A nanobody for a cupin type-2 domain protein: which mutations suit the site?

The target is a cupin type-2 domain-containing protein; cupins are known for a compact barrel of beta strands. The binder is a nanobody, a single antibody domain that reaches its target mainly through three loops, CDR1, CDR2 and CDR3.

Target sequence: MTDPREELTSSDKKREELIGKVLATNDLLQYQDGTVASRMIVFKKAGTITLFAFDAGEGLSEHSAPYDAILTVTDGEADVTIEGKPFTVRAGEMIILPANKPHGVQAKKRFKMTLTMIRE

Starting nanobody: EVQLVESGGGLVQPGGSLRLSCAASGYTVDVLASGWYRQAPGKGREFVAAITVGGGTYYADSVKGRFTISRDNSKNTVYLQMNSLRAEDTAVYYCAALDDVFLFPLYWGQGTQVTVSS

A model of the two together, with the target as the first chain:
Amino acid sequence: MTDPREELTSSDKKREELIGKVLATNDLLQYQDGTVASRMIVFKKAGTITLFAFDAGEGLSEHSAPYDAILTVTDGEADVTIEGKPFTVRAGEMIILPANKPHGVQAKKRFKMTLTMIRE
Amino acid sequence: EVQLVESGGGLVQPGGSLRLSCAASGYTVDVLASGWYRQAPGKGREFVAAITVGGGTYYADSVKGRFTISRDNSKNTVYLQMNSLRAEDTAVYYCAALDDVFLFPLYWGQGTQVTVSS
Repeated sequence: MTDPREELTSSDKKREELIGKVLATNDLLQYQDGTVASRMIVFKKAGTITLFAFDAGEGLSEHSAPYDAILTVTDGEADVTIEGKPFTVRAGEMIILPANKPHGVQAKKRFKMTLTMIRE
Repeated sequence: EVQLVESGGGLVQPGGSLRLSCAASGYTVDVLASGWYRQAPGKGREFVAAITVGGGTYYADSVKGRFTISRDNSKNTVYLQMNSLRAEDTAVYYCAALDDVFLFPLYWGQGTQVTVSS
């Protein structure tokens, strides 16, 4: 299995630090056919920010986490489930996934999101 | 730079045990969840076990009761204790760093071969 970061990077992107630069969020991670692509932007004890790009038909299996997570859609729209209840989250919108409750996400059409978790 | 280096694979007879190690660098194992996947010849990579940042563990049904995932934060290392090994456990085993919300694999090691054979 290939490292998703290596598949998405160009030599120019690997040569640049992200800190202190204006970033076009949707340019940081490209869709990949038949899969979910991802890229970590921030990973610290205090929290994480991860980018995801979903091809149509892809998703993340239902799971629960011990902290709230913020799911922000940046391109397209996501079908999000929280405790079995469905939500549609569109580009420019966010939803908070509650701690210790099951949640999942599905792509009827391709979409991109950020996933932010703060641990306290 | 995130790196994951697996070790501890080898040849073992059915019913035997092995302990795999995964040394992480570029991050600490209390920041991302960790997991083990495996890939048998001619098959896709399949989930084996995961340990969350908070210490919760998950296992594939095929390994429950036989395999134990653990970690040692002081050594920045994740382990897979494999007991009661069977021929169907033969595979390349990959350590993965996972996001802690969905346990989605973000980084992979290069793998270590486990062969269970008489």

Residues are numbered sequentially along each chain. The site is largely a greasy strand surface, with the target's Met40, Phe43, Phe52, Leu60, Leu97, Leu115 and Met117 among its members. Polar and charged groups lie around and between them: Ser38, Lys45, His63, His103 and Arg119. In the starting model, CDR3 covers most of the strand surface, while CDR1 sits over Phe43 and Lys45.

The structures are predicted, and every verdict on binding is also computed, taken from how a structure prediction model rates the interface; nothing here is measured. Each variant is compared with the parent, the best design up to that point.

Problem: Two neighbors in CDR3 change together, with arginine in place of Val101 and tryptophan in place of Phe102. Does the site accept a charge and a larger ring here?

Solution: Predicted affinity falls sharply, and the parent stays. In the parent, Val101 lies against the target's Ala69, His103, Leu115 and Met117, and Phe102 against Leu60, Leu97, His103, Gly104, Val105 and Leu115. The model finds no dependable placement for either new side chain. A likely reason is that arginine's charge suits this greasy surface poorly, though the pair doesn't show which mutation matters more.

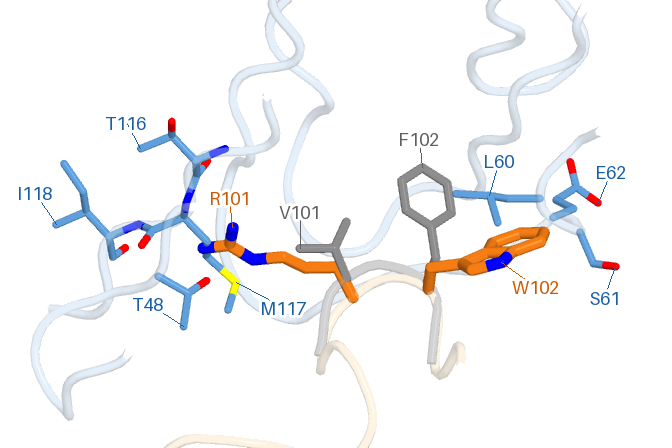
Arginine in place of Val101 and tryptophan in place of Phe102, laid onto the earlier design's pose, with old side chains gray, new ones orange and target residues, including Leu60 and Met117, blue. In every panel, a dashed line is a polar contact in that particular model; the discussion ignores those that don't recur across predictions.

Problem: What happens with tyrosine in place of Asp30 in CDR1 and glycine in place of Tyr58 in CDR2?

Solution: This variant comes out behind in the prediction, so the parent is kept. Asp30 forms a salt bridge with the target's Lys45, and Tyr58 rests on His63. Neither contact can be counted on in the variant, whose pose is uncertain. Tyrosine has no negative charge to offer Lys45, and glycine has no side chain to cover His63; either loss could contribute.

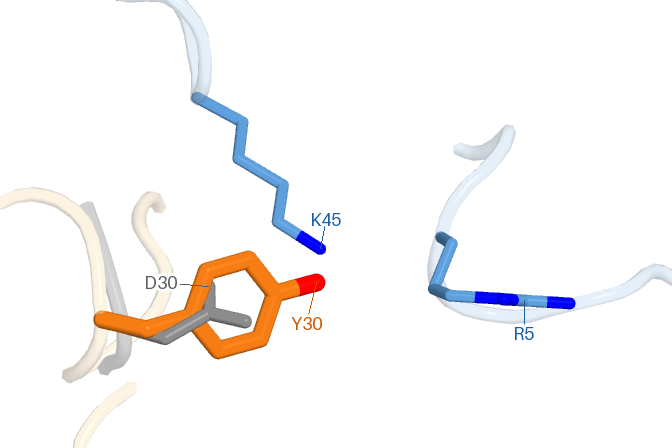
Tyrosine in place of Asp30, near the target's Arg5 and Lys45.

Problem: Gly26 lies at the start of CDR1, close to the edge of the interface. What does asparagine in place of Gly26 do?

Solution: The mutation is predicted to be neutral, and the parent is unchanged. Gly26 makes only marginal contact with the target's Phe43, and Asn26 holds no lasting contact at all. With so little at stake, a flat result is unsurprising.

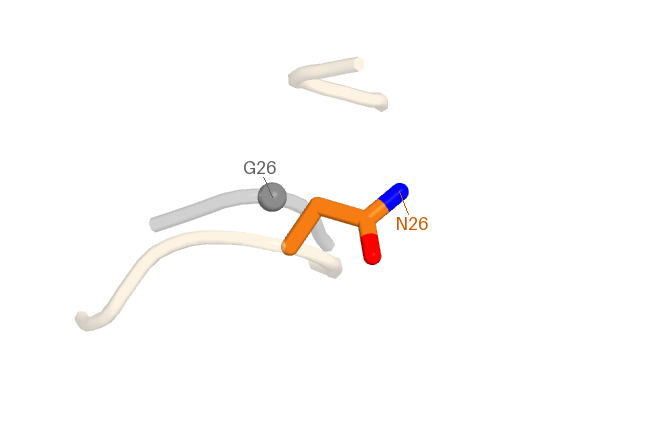
Asparagine in place of Gly26, with no target residue close enough to be drawn.

Problem: Four CDR3 mutations arrive at once: leucine in place of Val101, valine in place of Phe102, isoleucine in place of Leu106 and tryptophan in place of Tyr107. Can the loop be repacked this way?

Solution: The variant is inferior by the score, and the parent remains. Besides the broad contacts of Val101 and Phe102, the parent has Leu106 and Tyr107 against the target's Met40. None of the four replacements is placed reliably. Valine is much smaller than phenylalanine and may leave the surface around Leu60 and Leu97 poorly covered, but four simultaneous mutations can't be told apart.

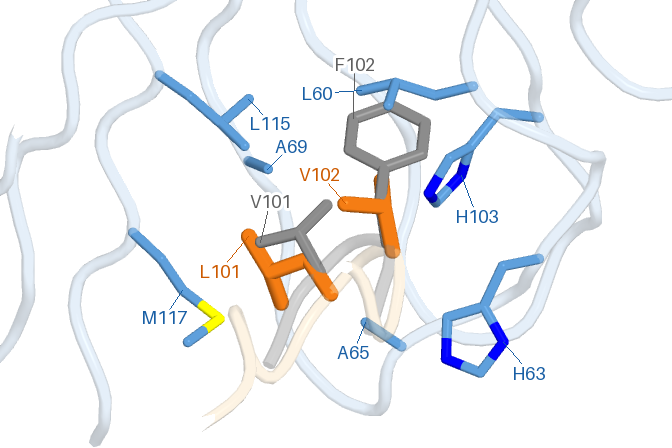
Leucine in place of Val101 and valine in place of Phe102, laid onto the earlier design's pose, near the target's Leu60, His103, Leu115 and Met117.

Problem: How does the interface respond to threonine in place of Asp30, threonine in place of Val31, alanine in place of Phe102 and proline in place of Leu103?

Solution: These mutations are together predicted to be strongly deleterious, so the parent stands. They remove the acid facing the target's Lys45, alter Val31 beside Phe43, Lys44 and Lys45, strip the ring from Phe102 and replace Leu103, which sits on His63. No replacement has a trustworthy position. The lost charge and the lost ring are both plausible causes, and the set doesn't separate them.

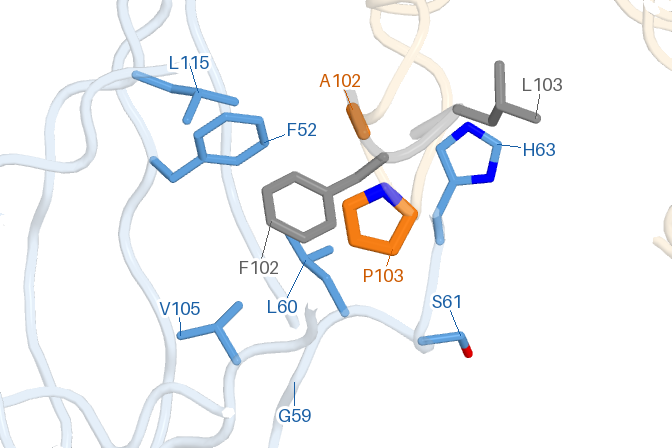
Alanine in place of Phe102 and proline in place of Leu103, laid onto the earlier design's pose, near the target's Phe52, Leu60, His63 and Leu115.

Problem: Taken alone, what does leucine in place of Val101 do?

Solution: Predicted affinity holds level, and the parent is not replaced. Leu101 keeps all four of valine's contacts, with the target's Ala69, His103, Leu115 and Met117, while neighboring Phe102 loses its contact with Leu97. Both residues are greasy and uncharged, which probably explains why the exchange is tolerated.

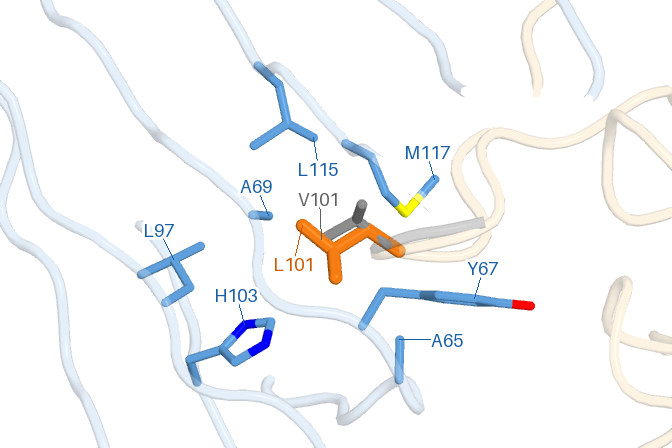
Leucine in place of Val101, near the target's Ala69, His103, Leu115 and Met117.

Problem: Val31 in CDR1 touches the target through both its side chain and its backbone. What follows from isoleucine in place of Val31?

Solution: The variant scores about even with the parent, which is retained. Ile31 still lies against the target's Phe43, Lys44 and Lys45, and its backbone still hydrogen-bonds to Arg119. The two side chains are similar in character, and the extra carbon brings no new contact.

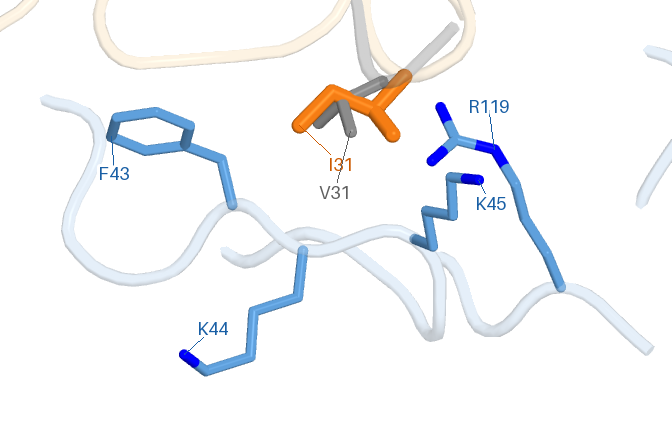
Isoleucine in place of Val31, near the target's Phe43, Lys44, Lys45 and Arg119.

Problem: Asp100 sits in CDR3 beside the target's Met117. What does glutamate in place of Asp100 change?

Solution: The mutation is predicted to be beneficial, and this variant becomes the parent. Glu100 keeps the contact with Met117 and adds a salt bridge to the target's Arg119. The charge is the same but the side chain is longer, which probably lets it engage the arginine. As the only mutation, it can take the credit.

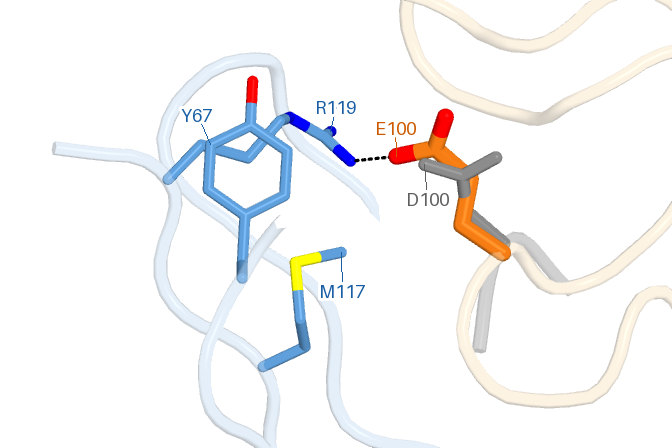
Glutamate in place of Asp100, near the target's Tyr67, Met117 and Arg119.

Problem: Do glutamate in place of Asp30 and tyrosine in place of Phe104 improve on the new parent?

Solution: The pair is expected to leave affinity about where it was, so the parent is kept. Glu30 preserves the salt bridge with the target's Lys45. Tyr104 stays on Val36, Phe52 and Leu60 and hydrogen-bonds to the backbone of Val36, but no longer packs on Ser38. Asp99 and Leu106 of the binder each gain contact with Phe52. The contacts added don't translate into a better score.

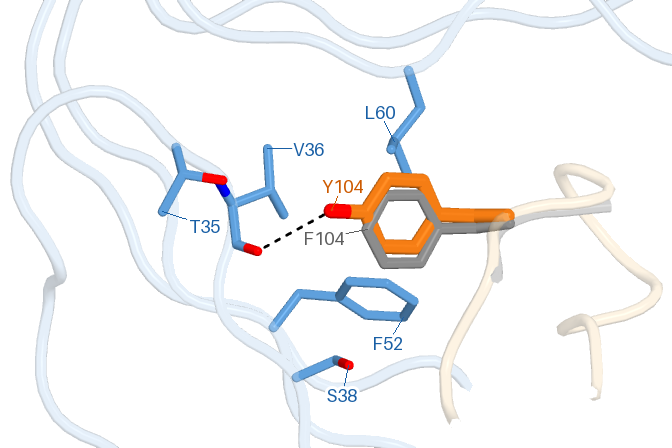
Tyrosine in place of Phe104, near the target's Val36, Ser38, Phe52 and Leu60.

Problem: What comes of arginine in place of Thr52 in CDR2 together with tryptophan in place of Tyr107 in CDR3?

Solution: Predicted affinity rises, and the variant is carried forward as the parent. Thr52 had no lasting contact; Arg52 hydrogen-bonds to the backbone of the target's Ser64 and lies on Pro66. Trp107 keeps Met40 and adds Phe43, as its broader aromatic surface might allow. Elsewhere, the backbone of Phe102 gains a hydrogen bond to His63, while Tyr58 lets go of that residue. The two mutations share the credit.

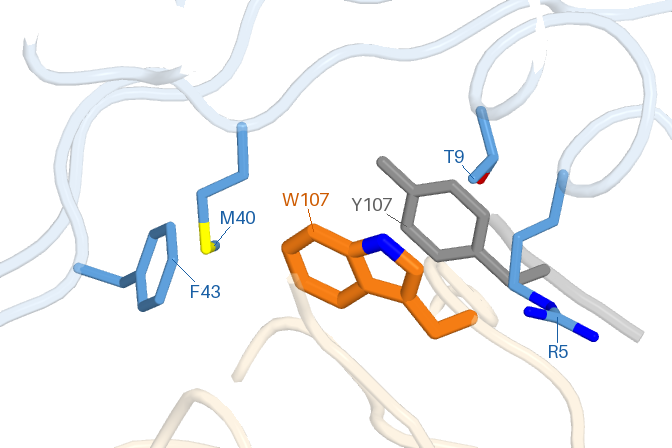
Tryptophan in place of Tyr107, near the target's Met40 and Phe43.

Problem: Can the greasy surface take methionine in place of Leu32 and lysine in place of Phe104?

Solution: This variant is expected to reduce affinity, and the parent holds its place. Met32 still touches the target's Met40. Lys104 stays near Val36, Phe52 and Leu60 and gains hydrogen bonds to Ser38 and the backbone of Val36. Those bonds may not repay the cost of setting a charge among greasy side chains, though methionine's share is unknown.

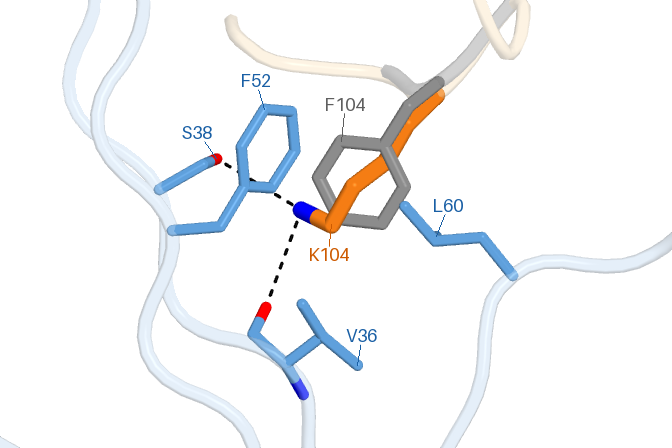
Lysine in place of Phe104, near the target's Val36, Ser38, Phe52 and Leu60.

Problem: CDR1 gets two new rings, phenylalanine in place of Tyr27 and phenylalanine in place of Leu32. Does more aromatic surface help?

Solution: The variant falls behind in the prediction, leaving the parent as it was. Phe27 makes a weaker contact with the target's Phe43 than Tyr27 did, while Phe32 keeps Met40 and also reaches Phe43. One contact fades as another appears, so the contacts don't clearly explain the drop.

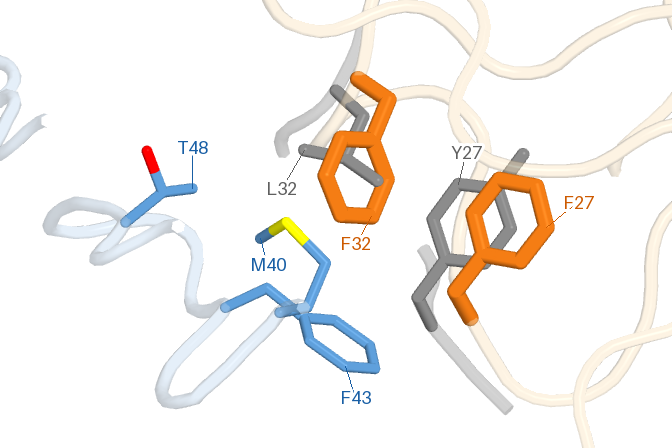
Phenylalanine in place of Tyr27 and phenylalanine in place of Leu32, near the target's Met40, Phe43 and Thr48.

Problem: What is the effect of tyrosine in place of Leu32 and methionine in place of Phe102?

Solution: Predicted affinity drops by a large margin, and the parent stays. Leu32 covers the target's Met40; Phe102 spans the surface from Leu60 to Leu115, with its backbone bonded to His63. Neither replacement settles into a dependable pose. Methionine is greasy but lacks an aromatic ring, which may matter here, although Tyr32 could also contribute.

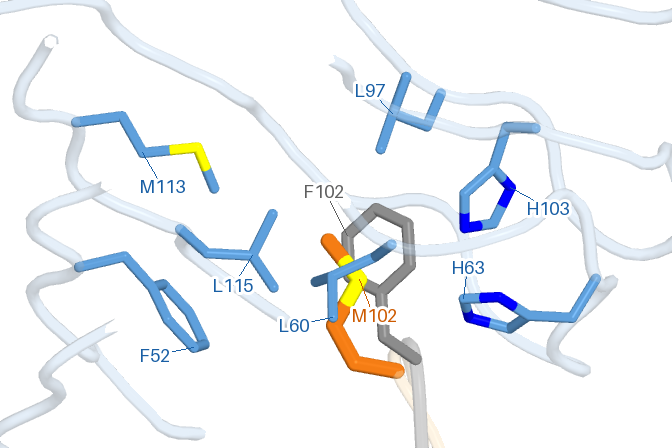
Methionine in place of Phe102, near the target's Leu60, His63, Leu97, His103 and Leu115.

Problem: On the current parent, what does tyrosine in place of Phe104 do by itself?

Solution: It is predicted to be neutral, and the parent is retained. Tyr104 keeps every contact of the phenylalanine, with the target's Val36, Ser38, Phe52 and Leu60, and hydrogen-bonds to the backbone of Val36. The ring is preserved, and the added polar contact appears to bring no net gain.

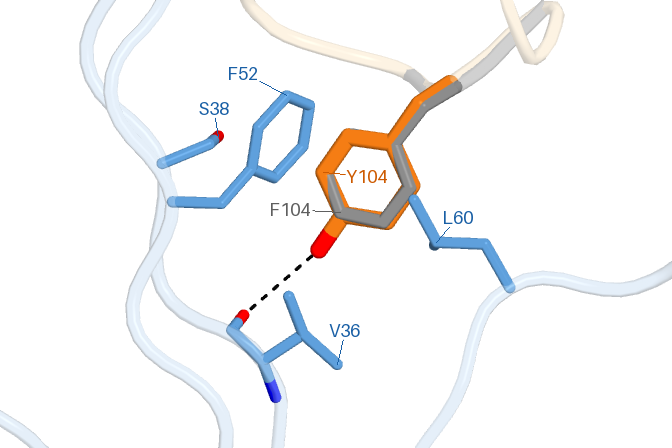
Tyrosine in place of Phe104, near the target's Val36, Ser38, Phe52 and Leu60.

Problem: How does CDR3 fare with tryptophan in place of Leu103 and histidine in place of Leu106?

Solution: The variant is superior by the score and becomes the parent. Trp103 remains on the target's His63, now with an aromatic face. His106 keeps Met40, adds Phe52 and hydrogen-bonds to Ser38. Histidine can offer both a ring and a polar group, which plausibly suits this mixed spot, but the gain belongs to the pair.

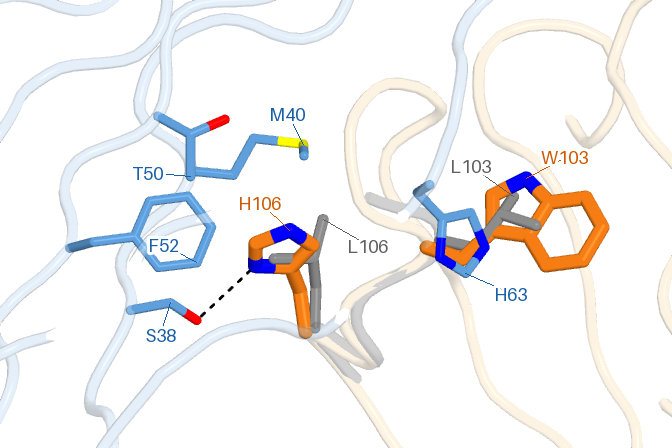
Tryptophan in place of Leu103 and histidine in place of Leu106, near the target's Ser38, Met40, Phe52 and His63.

Problem: Four mutations span all three loops: phenylalanine in place of Tyr27, proline in place of Val53, aspartate in place of Gly54 and tyrosine in place of Trp103. What is their joint effect?

Solution: The set comes out ahead in the prediction and is carried forward as the parent. Phe27 stays on the target's Phe43, and Tyr103 stays on His63. Pro53 only grazes Arg119, and Asp54 has no lasting contact. Leu32 of the binder gains Phe43. These small differences don't fully account for the improvement.

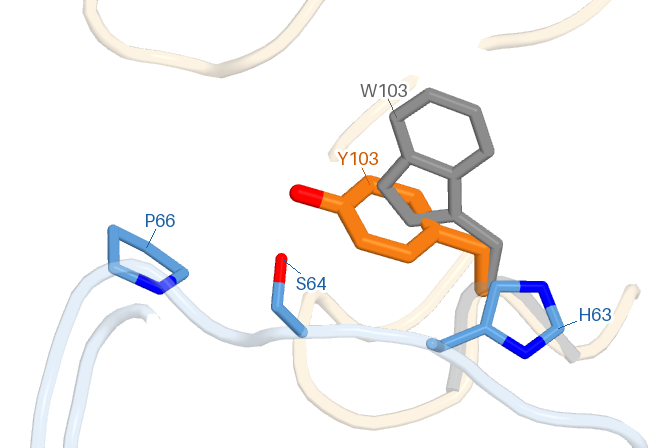
Tyrosine in place of Trp103, near the target's His63, Ser64 and Pro66.

Problem: What if tyrosine takes the place of Phe27, leucine of Tyr103, asparagine of His106 and tyrosine of Trp107?

Solution: The combination is predicted to be heavily deleterious, and the parent is kept. Tyr27 and Leu103 hold their contacts with the target's Phe43 and His63. Asn106 keeps the hydrogen bond to Ser38 and the contact with Met40 but loses Phe52; Tyr107 keeps Met40 but loses Phe43. Glu100 also leaves Pro66, while Arg52 regains Ser64 and Pro66. Less aromatic surface over Phe43 and Phe52 may be part of the cause.

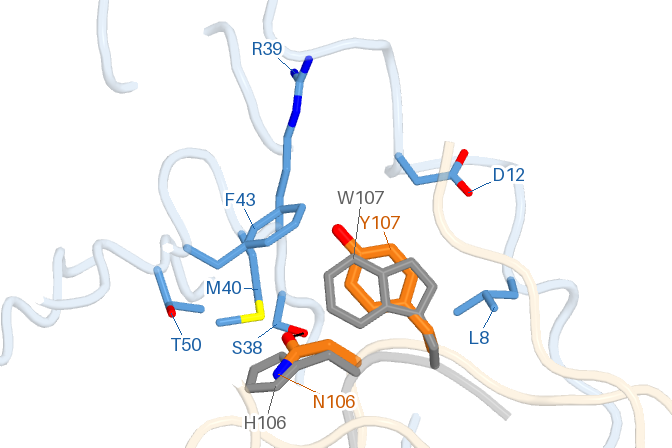
Asparagine in place of His106 and tyrosine in place of Trp107, near the target's Ser38, Met40 and Phe43.

The best design overall is therefore the one carrying Phe27, Arg52, Pro53, Asp54, Glu100, Tyr103, His106 and Trp107. It is predicted to be far superior to the starting nanobody, with a confidently modelled interface.

Best design: EVQLVESGGGLVQPGGSLRLSCAASGFTVDVLASGWYRQAPGKGREFVAAIRPDGGTYYADSVKGRFTISRDNSKNTVYLQMNSLRAEDTAVYYCAALDEVFYFPHWWGQGTQVTVSS

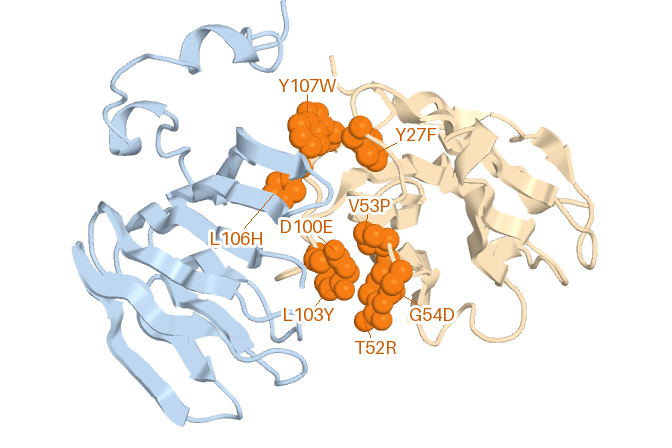
The whole final complex, with the target pale blue, the binder pale orange and the side chains that differ from the start shown as orange spheres.

What does this target want from a binder? The predictions favor a greasy, aromatic CDR3 center edged with well-placed charge. Position 102 appears to need phenylalanine: tryptophan, valine, alanine and methionine all appear in losing variants, though never alone. Position 101 accepts valine or leucine, and position 104 phenylalanine or tyrosine; arginine at 101 and lysine at 104 are best avoided, with the caution that each was tried in company.

Acids suit two places. Glutamate at 100, facing the target's Arg119, is the clearest single gain. At 30, aspartate or glutamate can pair with Lys45, and both variants without an acid there do worse, alongside other mutations. Position 31 takes valine or isoleucine equally well.

Around the target's Met40, Phe43 and Phe52, histidine at 106 and tryptophan at 107 are favored, as is an aromatic residue at 103 over His63, but all three rest on combined mutations. Leucine at 32 is the safest choice, since every replacement belongs to a losing set. The evidence on phenylalanine or tyrosine at 27 is mixed. Arg52 arrives with a gain yet has no lasting contact in the best model, so its value, like that of Pro53 and Asp54, remains open.